# Tuning a nanobody against a bacterial response regulatory domain

The target was a response regulatory domain-containing protein from Alphaproteobacteria, and the sequence used may be just one domain of it. The site was a mostly helical surface with adjoining loops, and the binder was a 116-residue nanobody.

Target sequence: MAPSVSPLRIFYLEDNPLIVFHIEAMIEDLGYVFAGSASSFADLVGRIETIEVDGVLVDIDLADGRTGPAAAKWLRQRGIPSIFVTGQEAIAAEYPETALATIGKPVSESELAEKLELFRLTSSTSKTI

Starting nanobody: QVQLVESGGGLVQPGGRLRLSCAASGFTFDIILMQWYRQSPGTERELVAAILTDGDFTDYGDSVKGRFTISRDNAKTTVYLEMNSLKPEDTATYYCSAITIYGQYWGRGTQVTVSS

In silico complex, binder last:
Amino acid sequence: MAPSVSPLRIFYLEDNPLIVFHIEAMIEDLGYVFAGSASSFADLVGRIETIEVDGVLVDIDLADGRTGPAAAKWLRQRGIPSIFVTGQEAIAAEYPETALATIGKPVSESELAEKLELFRLTSSTSKTI
Amino acid sequence: QVQLVESGGGLVQPGGRLRLSCAASGFTFDIILMQWYRQSPGTERELVAAILTDGDFTDYGDSVKGRFTISRDNAKTTVYLEMNSLKPEDTATYYCSAITIYGQYWGRGTQVTVSS
Repeated sequence: MAPSVSPLRIFYLEDNPLIVFHIEAMIEDLGYVFAGSASSFADLVGRIETIEVDGVLVDIDLADGRTGPAAAKWLRQRGIPSIFVTGQEAIAAEYPETALATIGKPVSESELAEKLELFRLTSSTSKTI
Repeated sequence: QVQLVESGGGLVQPGGRLRLSCAASGFTFDIILMQWYRQSPGTERELVAAILTDGDFTDYGDSVKGRFTISRDNAKTTVYLEMNSLKPEDTATYYCSAITIYGQYWGRGTQVTVSS
């Protein structure tokens, strides 16, 4: 175990528990920390102050409606980057510059690995001083 | 707890304009997102527009893009829906919704009827 680099902590905003289970396993297999999940924008807001996260994966449709894009913007305003994970890529494309990228469903481990690295780059830029 | 009151609905001719208002009261500091939904008899409720209470984010349903505009008044905790180029298919009950850290709240709705 090489403790010189702390693994990034990834949260998942998704209302389907089977998808959450699969993505959690992939995140951990890739060497990241699964920081938890929430099924709705309201639940995310209530829990974000109590957890440390480096990035959030966000689905477009959640338990409280099509609140994913609003959640991604809300996170960005608080300095927390996000990546859309969705089968609705055309809708995700309507929100340029809200999230860092979009991952299409079904999620491949190789695409997840590529996109999660974007969270590391964003985190590094805040440490210049 | 949050209470939402819609107003501004009514009867209007095709091509006309209306402005809906949704006034929020109660624990309004807990509101993170305000939305407009609509529902016609025999259909499912659909998103019309959404706005974050802080920041510049808005969102619209495909059927209303370019015709409707959501906005808010920070001082009054009121959200507006400017409805232009109204069509008969816009006839529906329009509901205001607020998302808070404690859940989602709904108004009682206001009727919009577009008919000649």

Numbering is sequential along each chain and follows no antibody scheme. All structures and effects were computed, and none was measured by experiment.

In the starting model, binder residues Ile32 and Leu33 (CDR1) shared target Phe41. Binder Leu52 and Phe57 (CDR2) flanked target Lys73, while binder Ile99 and Ile101 (CDR3) met target Ala42 and Val45, respectively. Each design was built on and compared with the best so far, called the reference.

## 1. Phe57Leu

On a quick pass, Phe57Leu was predicted to hurt binding badly. The CDR2 phenylalanine had rested against target Pro69, Ala70, Lys73 and Tyr95, whereas the leucine variant could not be placed reliably. Leucine is also hydrophobic, so the ring's size and flat shape probably mattered. The starting design remained the reference.

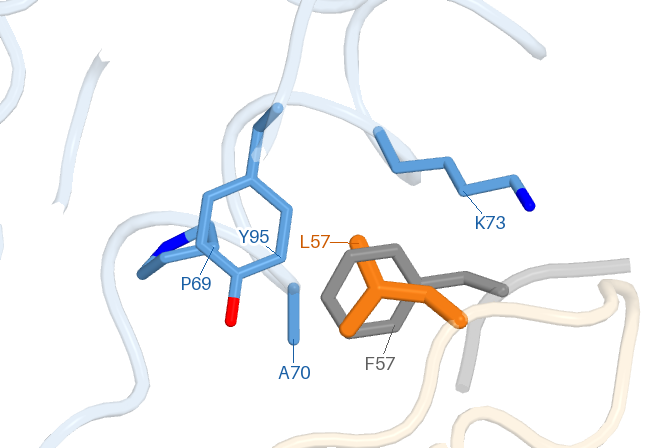
Phe57Leu beside target Pro69, Ala70, Lys73 and Tyr95, with the old side chain gray, the new one orange and target residues blue. These views use one predicted model apiece and draw its polar contacts as dashes; only those that persist from model to model count as bonds in the text.

## 2. Ile99Val+Gln104Ser

Next under evaluation was Ile99Val+Gln104Ser, and the result was a tighter predicted binder than the reference. In CDR3, the smaller Val99 kept its contact with target Ala42 but let go of Asp64, which Ser104 only grazed, as the glutamine had.

Elsewhere, binder Leu33 reached target Thr67, and binder Gln35 and Tyr37 formed hydrogen bonds to the backbone of target Arg66. Binder Asp54 lost its backbone hydrogen bond to target Gln77. Trimming CDR3 may have let the nanobody settle closer to the Arg66 loop, though neither mutation was tested alone. Both were carried forward.

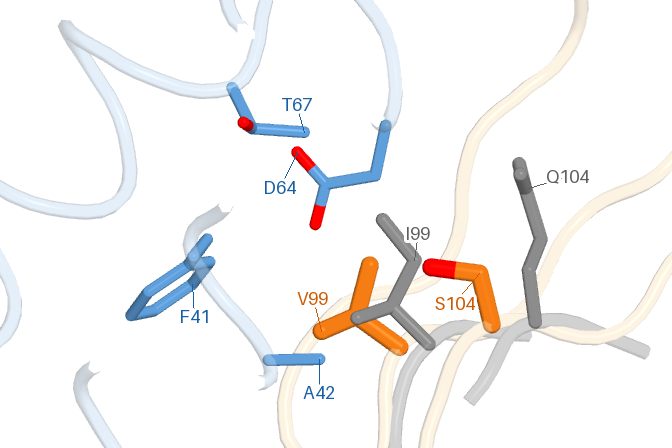
Ile99Val+Gln104Ser with target Phe41, Ala42, Asp64 and Thr67.

## 3. Phe57Asn

With Phe57Asn introduced, predicted affinity fell steeply. No dependable complex emerged to replace the ring's contacts with target Pro69, Ala70, Lys73 and Tyr95. A small polar amide presumably covered this largely nonpolar patch poorly, so the phenylalanine stayed.

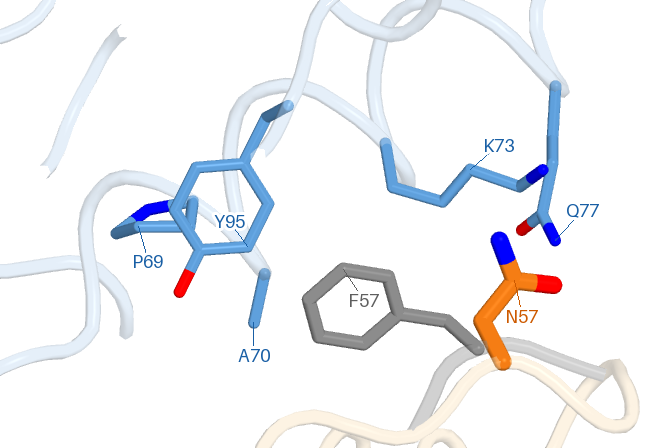
Phe57Asn overlaid on the reference pose, near target Pro69, Ala70, Lys73 and Tyr95.

## 4. Leu52Trp

Had Leu52Trp gone ahead, the reference would have been by far the better predicted binder. The CDR2 leucine had nestled against target Phe41, Lys73 and Trp74, and with tryptophan the binding mode became uncertain. The indole may simply have been a poor fit for the space leucine filled. The mutation was dropped.

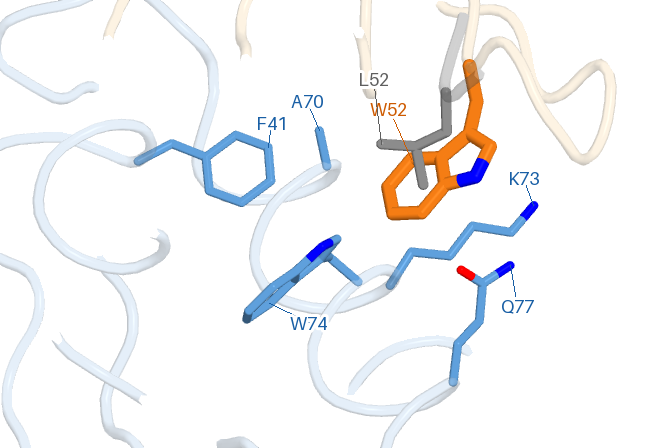
Leu52Trp with target Phe41, Lys73, Trp74 and Gln77.

## 5. Leu33Ile

The mutation modeled here was Leu33Ile, and it appeared to impair binding severely. Leu33, in CDR1, had touched target Phe41, Thr67 and Ala70, but its isomer gave no trustworthy placement. Isoleucine branches closer to the backbone, which suggested that this spot was sensitive to shape as well as hydrophobicity. Leucine was retained.

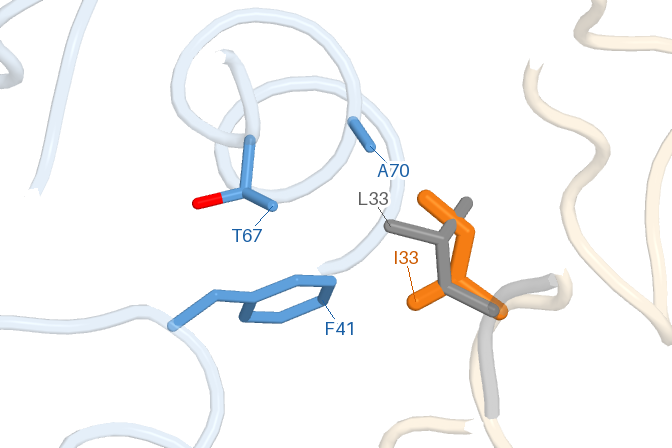
Leu33Ile with target Phe41, Thr67 and Ala70.

## 6. Ile101Pro

A quick pass on Ile101Pro suggested that it helped predicted binding. Proline lay against target Val45 just as isoleucine had, and binder Ile32 gained contact with target Trp74. Because proline restricts the backbone, it may have steadied CDR3 while still offering a nonpolar surface. This design became the reference.

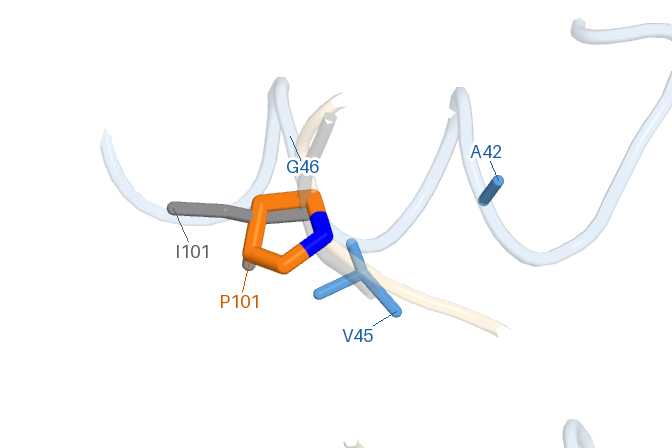
Ile101Pro with target Ala42, Val45 and Gly46.

## 7. Leu52Glu+Phe57Tyr+Asp59Asn+Val99Ala

This design evaluated Leu52Glu+Phe57Tyr+Asp59Asn+Val99Ala, and it was a far looser predicted binder than the reference. Binder Leu52 and Phe57 had covered the target helix around Lys73, Asp59 had hydrogen-bonded to target Tyr95, and Val99 had touched target Phe41 and Ala42. The variant had no convincing pose. Added polarity and lost hydrophobic bulk were plausible causes, but no single mutation could be blamed, and none was kept.

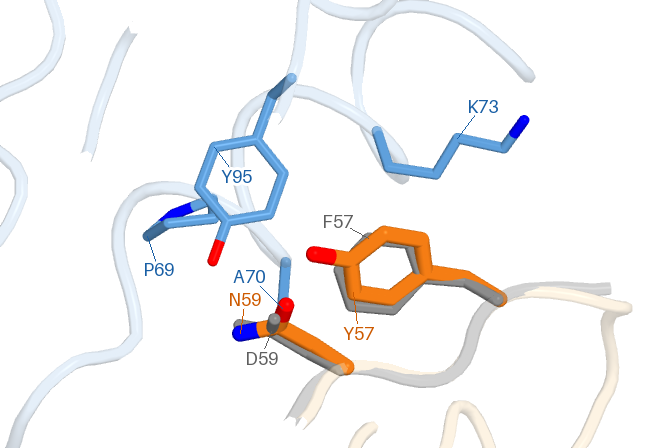
Phe57Tyr+Asp59Asn overlaid on the reference pose, near target Pro69, Ala70, Lys73 and Tyr95.

## 8. Val99Asn+Pro101Ile+Gly103Asp+Ser104Glu

With Val99Asn+Pro101Ile+Gly103Asp+Ser104Glu introduced, computed affinity dropped sharply, and the complex could not be modeled with confidence. Binder Val99 and Pro101 had supplied nonpolar contacts to target Phe41, Ala42 and Val45, while Gly103 and Ser104 had only skimmed the surface. The asparagine may have spoiled that packing, and the new carboxylates may have been repelled by target Asp64. The reference stood.

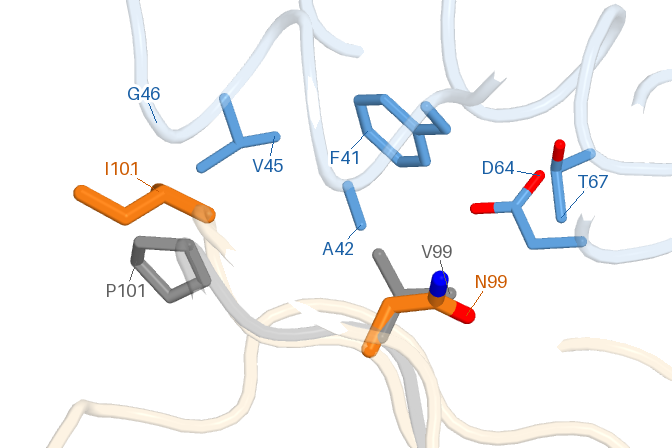
Val99Asn+Pro101Ile overlaid on the reference pose, near target Phe41, Ala42, Val45 and Asp64.

## 9. Gln35Thr+Leu52Ser

Adopting Gln35Thr+Leu52Ser would have left the reference far ahead in predicted binding. Binder Gln35 had hydrogen-bonded to the target Arg66 backbone, and Leu52 had leaned on target Lys73 and Trp74. Neither replacement held a lasting contact, probably because both were too short.

The losses spread: binder Ile32 left target Trp74, Leu33 left target Thr67, and Tyr37 lost its bond to target Arg66. The pair was discarded.

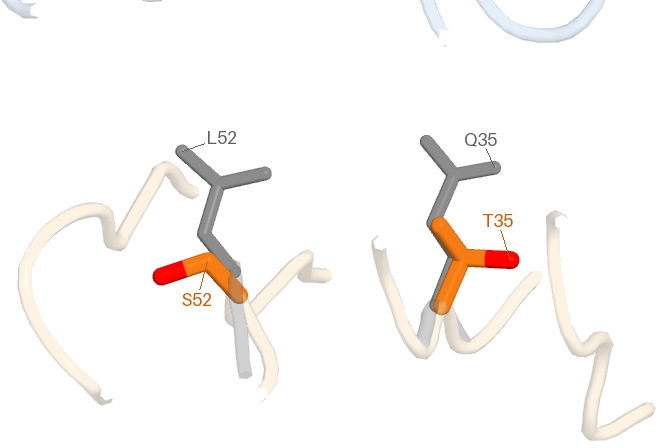
Leu52Ser+Gln35Thr, with the old binder laid onto the new pose and no target residue near enough to draw.

## 10. Phe29Ser+Ile32Val+Asp54Glu+Gly103Thr

Modeled in this case was Phe29Ser+Ile32Val+Asp54Glu+Gly103Thr, which appeared to enhance binding. Binder position 29 had no persistent target contact before or after, and position 103 still only brushed target Ala42. Val32 kept target Phe41 and Val45 but gave up Trp74. At binder position 54, a salt bridge to target Arg78 gave way to a backbone hydrogen bond with target Gln77.

The clearest gain came at an unmutated residue. Binder Tyr102 formed a backbone-to-backbone hydrogen bond with target Ala42, lay against target Gly46 and hydrogen-bonded to its backbone. Glycine has no side chain to hold a ring away, which may explain the fit. These gains seemingly outweighed the losses, which included binder Phe57 leaving target Pro69. All four mutations entered the reference, with the credit undivided.

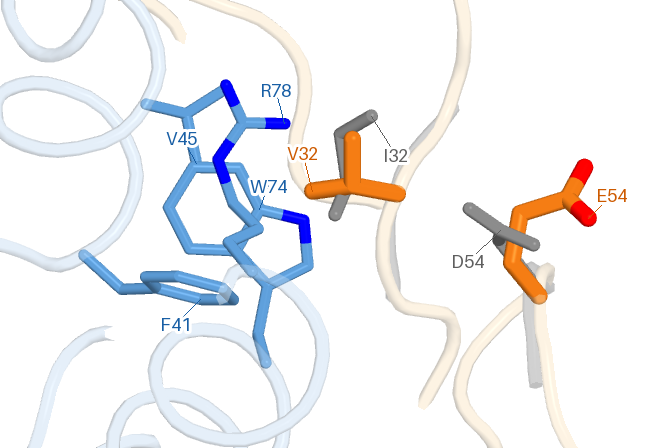
Ile32Val+Asp54Glu with target Phe41, Val45, Trp74 and Arg78.

## 11. Leu33Asn+Gln35Arg+Leu52His+Ser104Gly

On a quick pass, Leu33Asn+Gln35Arg+Leu52His+Ser104Gly seemed to hurt modeled binding greatly, leaving no reliable pose. Both binder leucines, which had sat against target Phe41 and Trp74 respectively, became polar. Arginine put a positive charge where Gln35 had bonded to the target Arg66 backbone, and glycine removed the hydroxyl of Ser104, which by then hydrogen-bonded to target Asp64. Any of these could have contributed, and the set was rejected.

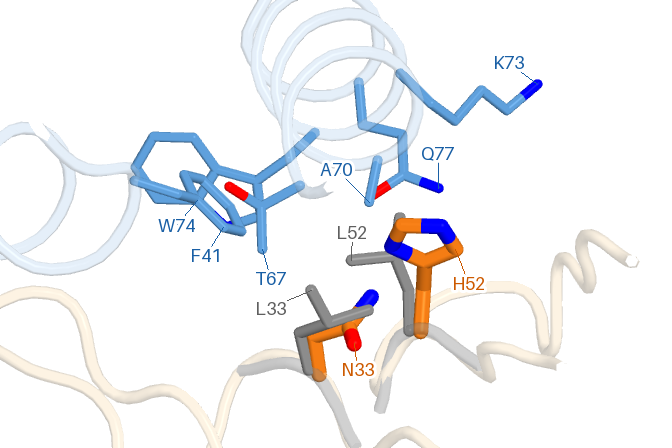
Leu33Asn+Leu52His overlaid on the reference pose, near target Phe41, Ala70, Lys73 and Trp74.

## 12. Leu52Ile+Pro101Tyr

Evaluating Leu52Ile+Pro101Tyr gave a much looser predicted binder than the reference, with no settled binding mode. Binder Leu52 had touched target Lys73 and Trp74, and Pro101 had touched target Val45. Isoleucine's different branching or tyrosine's bulk might have disturbed the fit, but their effects could not be separated. Neither was kept.

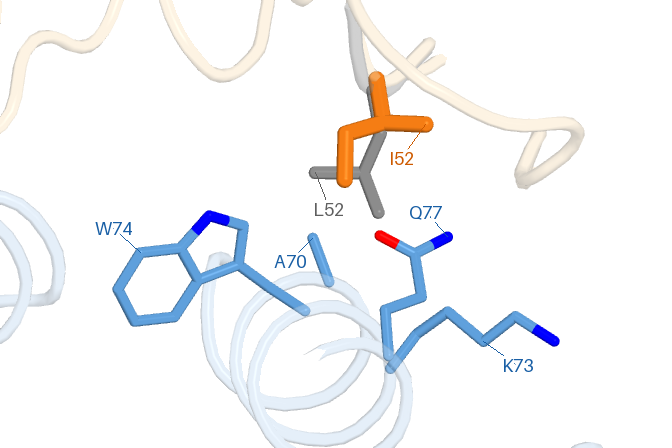
Leu52Ile overlaid on the reference pose, near target Ala70, Lys73, Trp74 and Gln77.

## 13. Val32Ile+Glu54Asp+Val99Ile+Pro101Ile

With Val32Ile+Glu54Asp+Val99Ile+Pro101Ile restoring four starting residues, predicted affinity fell a long way. Binder positions 32 and 101 kept their partners. Asp54 traded the target Gln77 bond for the Arg78 salt bridge, and Ile99 exchanged target Phe41 for Asp64 and Thr67 while keeping Ala42. Binder Leu52 and Phe57 regained target Phe41 and Pro69, respectively.

Binder Tyr102, however, lost its hold on target Ala42 and Gly46. The bulkier isoleucines may have shifted CDR3, at a cost that the recovered contacts did not repay. The reference was unchanged.

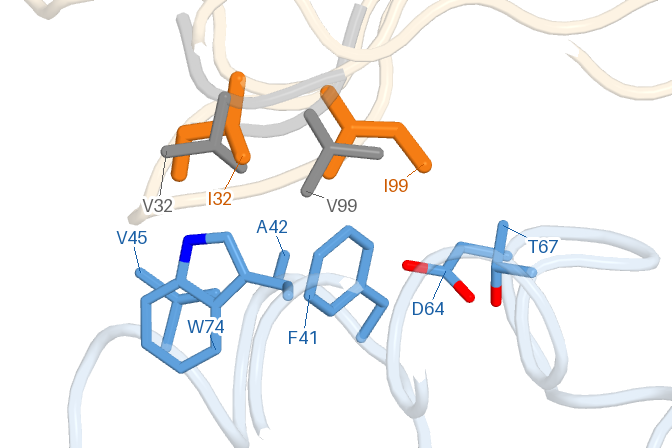
Val99Ile+Val32Ile with target Phe41, Ala42, Val45, Asp64 and Thr67.

## 14. Phe57Tyr+Val99Lys+Tyr102Val+Ser104His

Had Phe57Tyr+Val99Lys+Tyr102Val+Ser104His been adopted, the reference would have been much the stronger predicted binder. The variant's position on the target was unresolved. It added a hydroxyl to the ring facing target Ala70 and Lys73, put a charge beside target Phe41, removed the tyrosine over target Gly46 and replaced the serine bonded to target Asp64. The CDR3 changes offered ample explanation, so Tyr57 could not be judged separately. Nothing was carried forward.

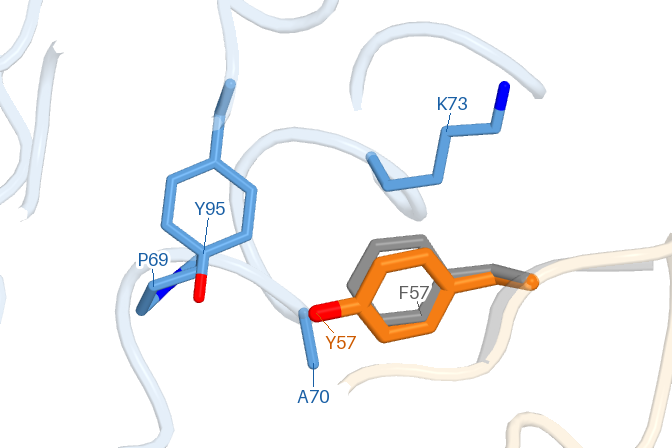
Phe57Tyr overlaid on the reference pose, near target Pro69, Ala70, Lys73 and Tyr95.

## 15. Leu33Trp+Leu52Arg+Thr100Asn+Tyr102Arg

Modeled here was Leu33Trp+Leu52Arg+Thr100Asn+Tyr102Arg, which appeared to impair binding heavily and yielded no credible complex. Tryptophan may have crowded the space by target Phe41, Thr67 and Ala70. The arginines at binder positions 52 and 102 replaced residues touching target Lys73 and Arg47, respectively, inviting charge repulsion. Binder Thr100 had made only glancing contact with target Ala42 and Val45. The reference was retained.

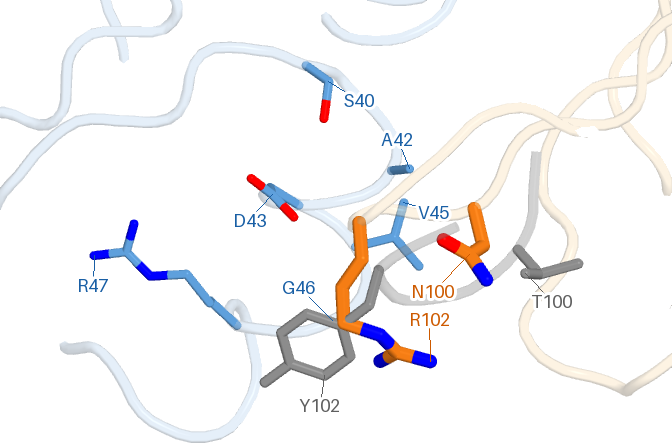
Tyr102Arg+Thr100Asn overlaid on the reference pose, near target Ala42, Val45, Gly46 and Arg47.

## What the predictions favored

The best overall was design 10, a far better predicted binder than the start, with a confidently modeled interface. It carried Phe29Ser+Ile32Val+Asp54Glu+Ile99Val+Ile101Pro+Gly103Thr+Gln104Ser.

Final nanobody: QVQLVESGGGLVQPGGRLRLSCAASGFTSDIVLMQWYRQSPGTERELVAAILTEGDFTDYGDSVKGRFTISRDNAKTTVYLEMNSLKPEDTATYYCSAVTPYTSYWGRGTQVTVSS

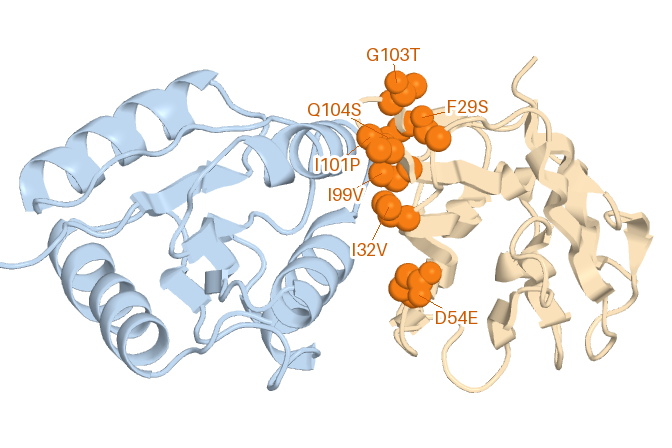
The final complex, with the target pale blue, the binder pale orange and side chains that differ from the start as orange spheres.

The predictions favored a hydrophobic core of particular shape: binder Leu33 against target Phe41, Thr67 and Ala70, Leu52 against target Lys73 and Trp74, and Phe57 against target Ala70 and Lys73. Along target Phe41, Ala42 and Val45, they favored compact nonpolar residues, namely binder Val32, Val99 and Pro101, although only the proline was tested alone. Next to these, binder Tyr102 covered target Gly46 and Arg47 and bonded to the helix backbone.

Polar groups completed the favored interface. Binder Gln35 and Tyr37 bonded to the target Arg66 backbone, Ser104 to target Asp64, Asp59 to target Tyr95, and the Glu54 backbone to target Gln77. Binder Lys65 formed a salt bridge with target Glu94, while the nearby like charge of binder Asp62 went untested.

The models argued against replacing binder Leu33, Leu52 or Phe57, even with other hydrophobic residues. Less certainly, since these changes came in groups, they also disfavored new charges in CDR3, larger or polar residues at binder positions 99 and 101, and anything that pulled Tyr102 off the target.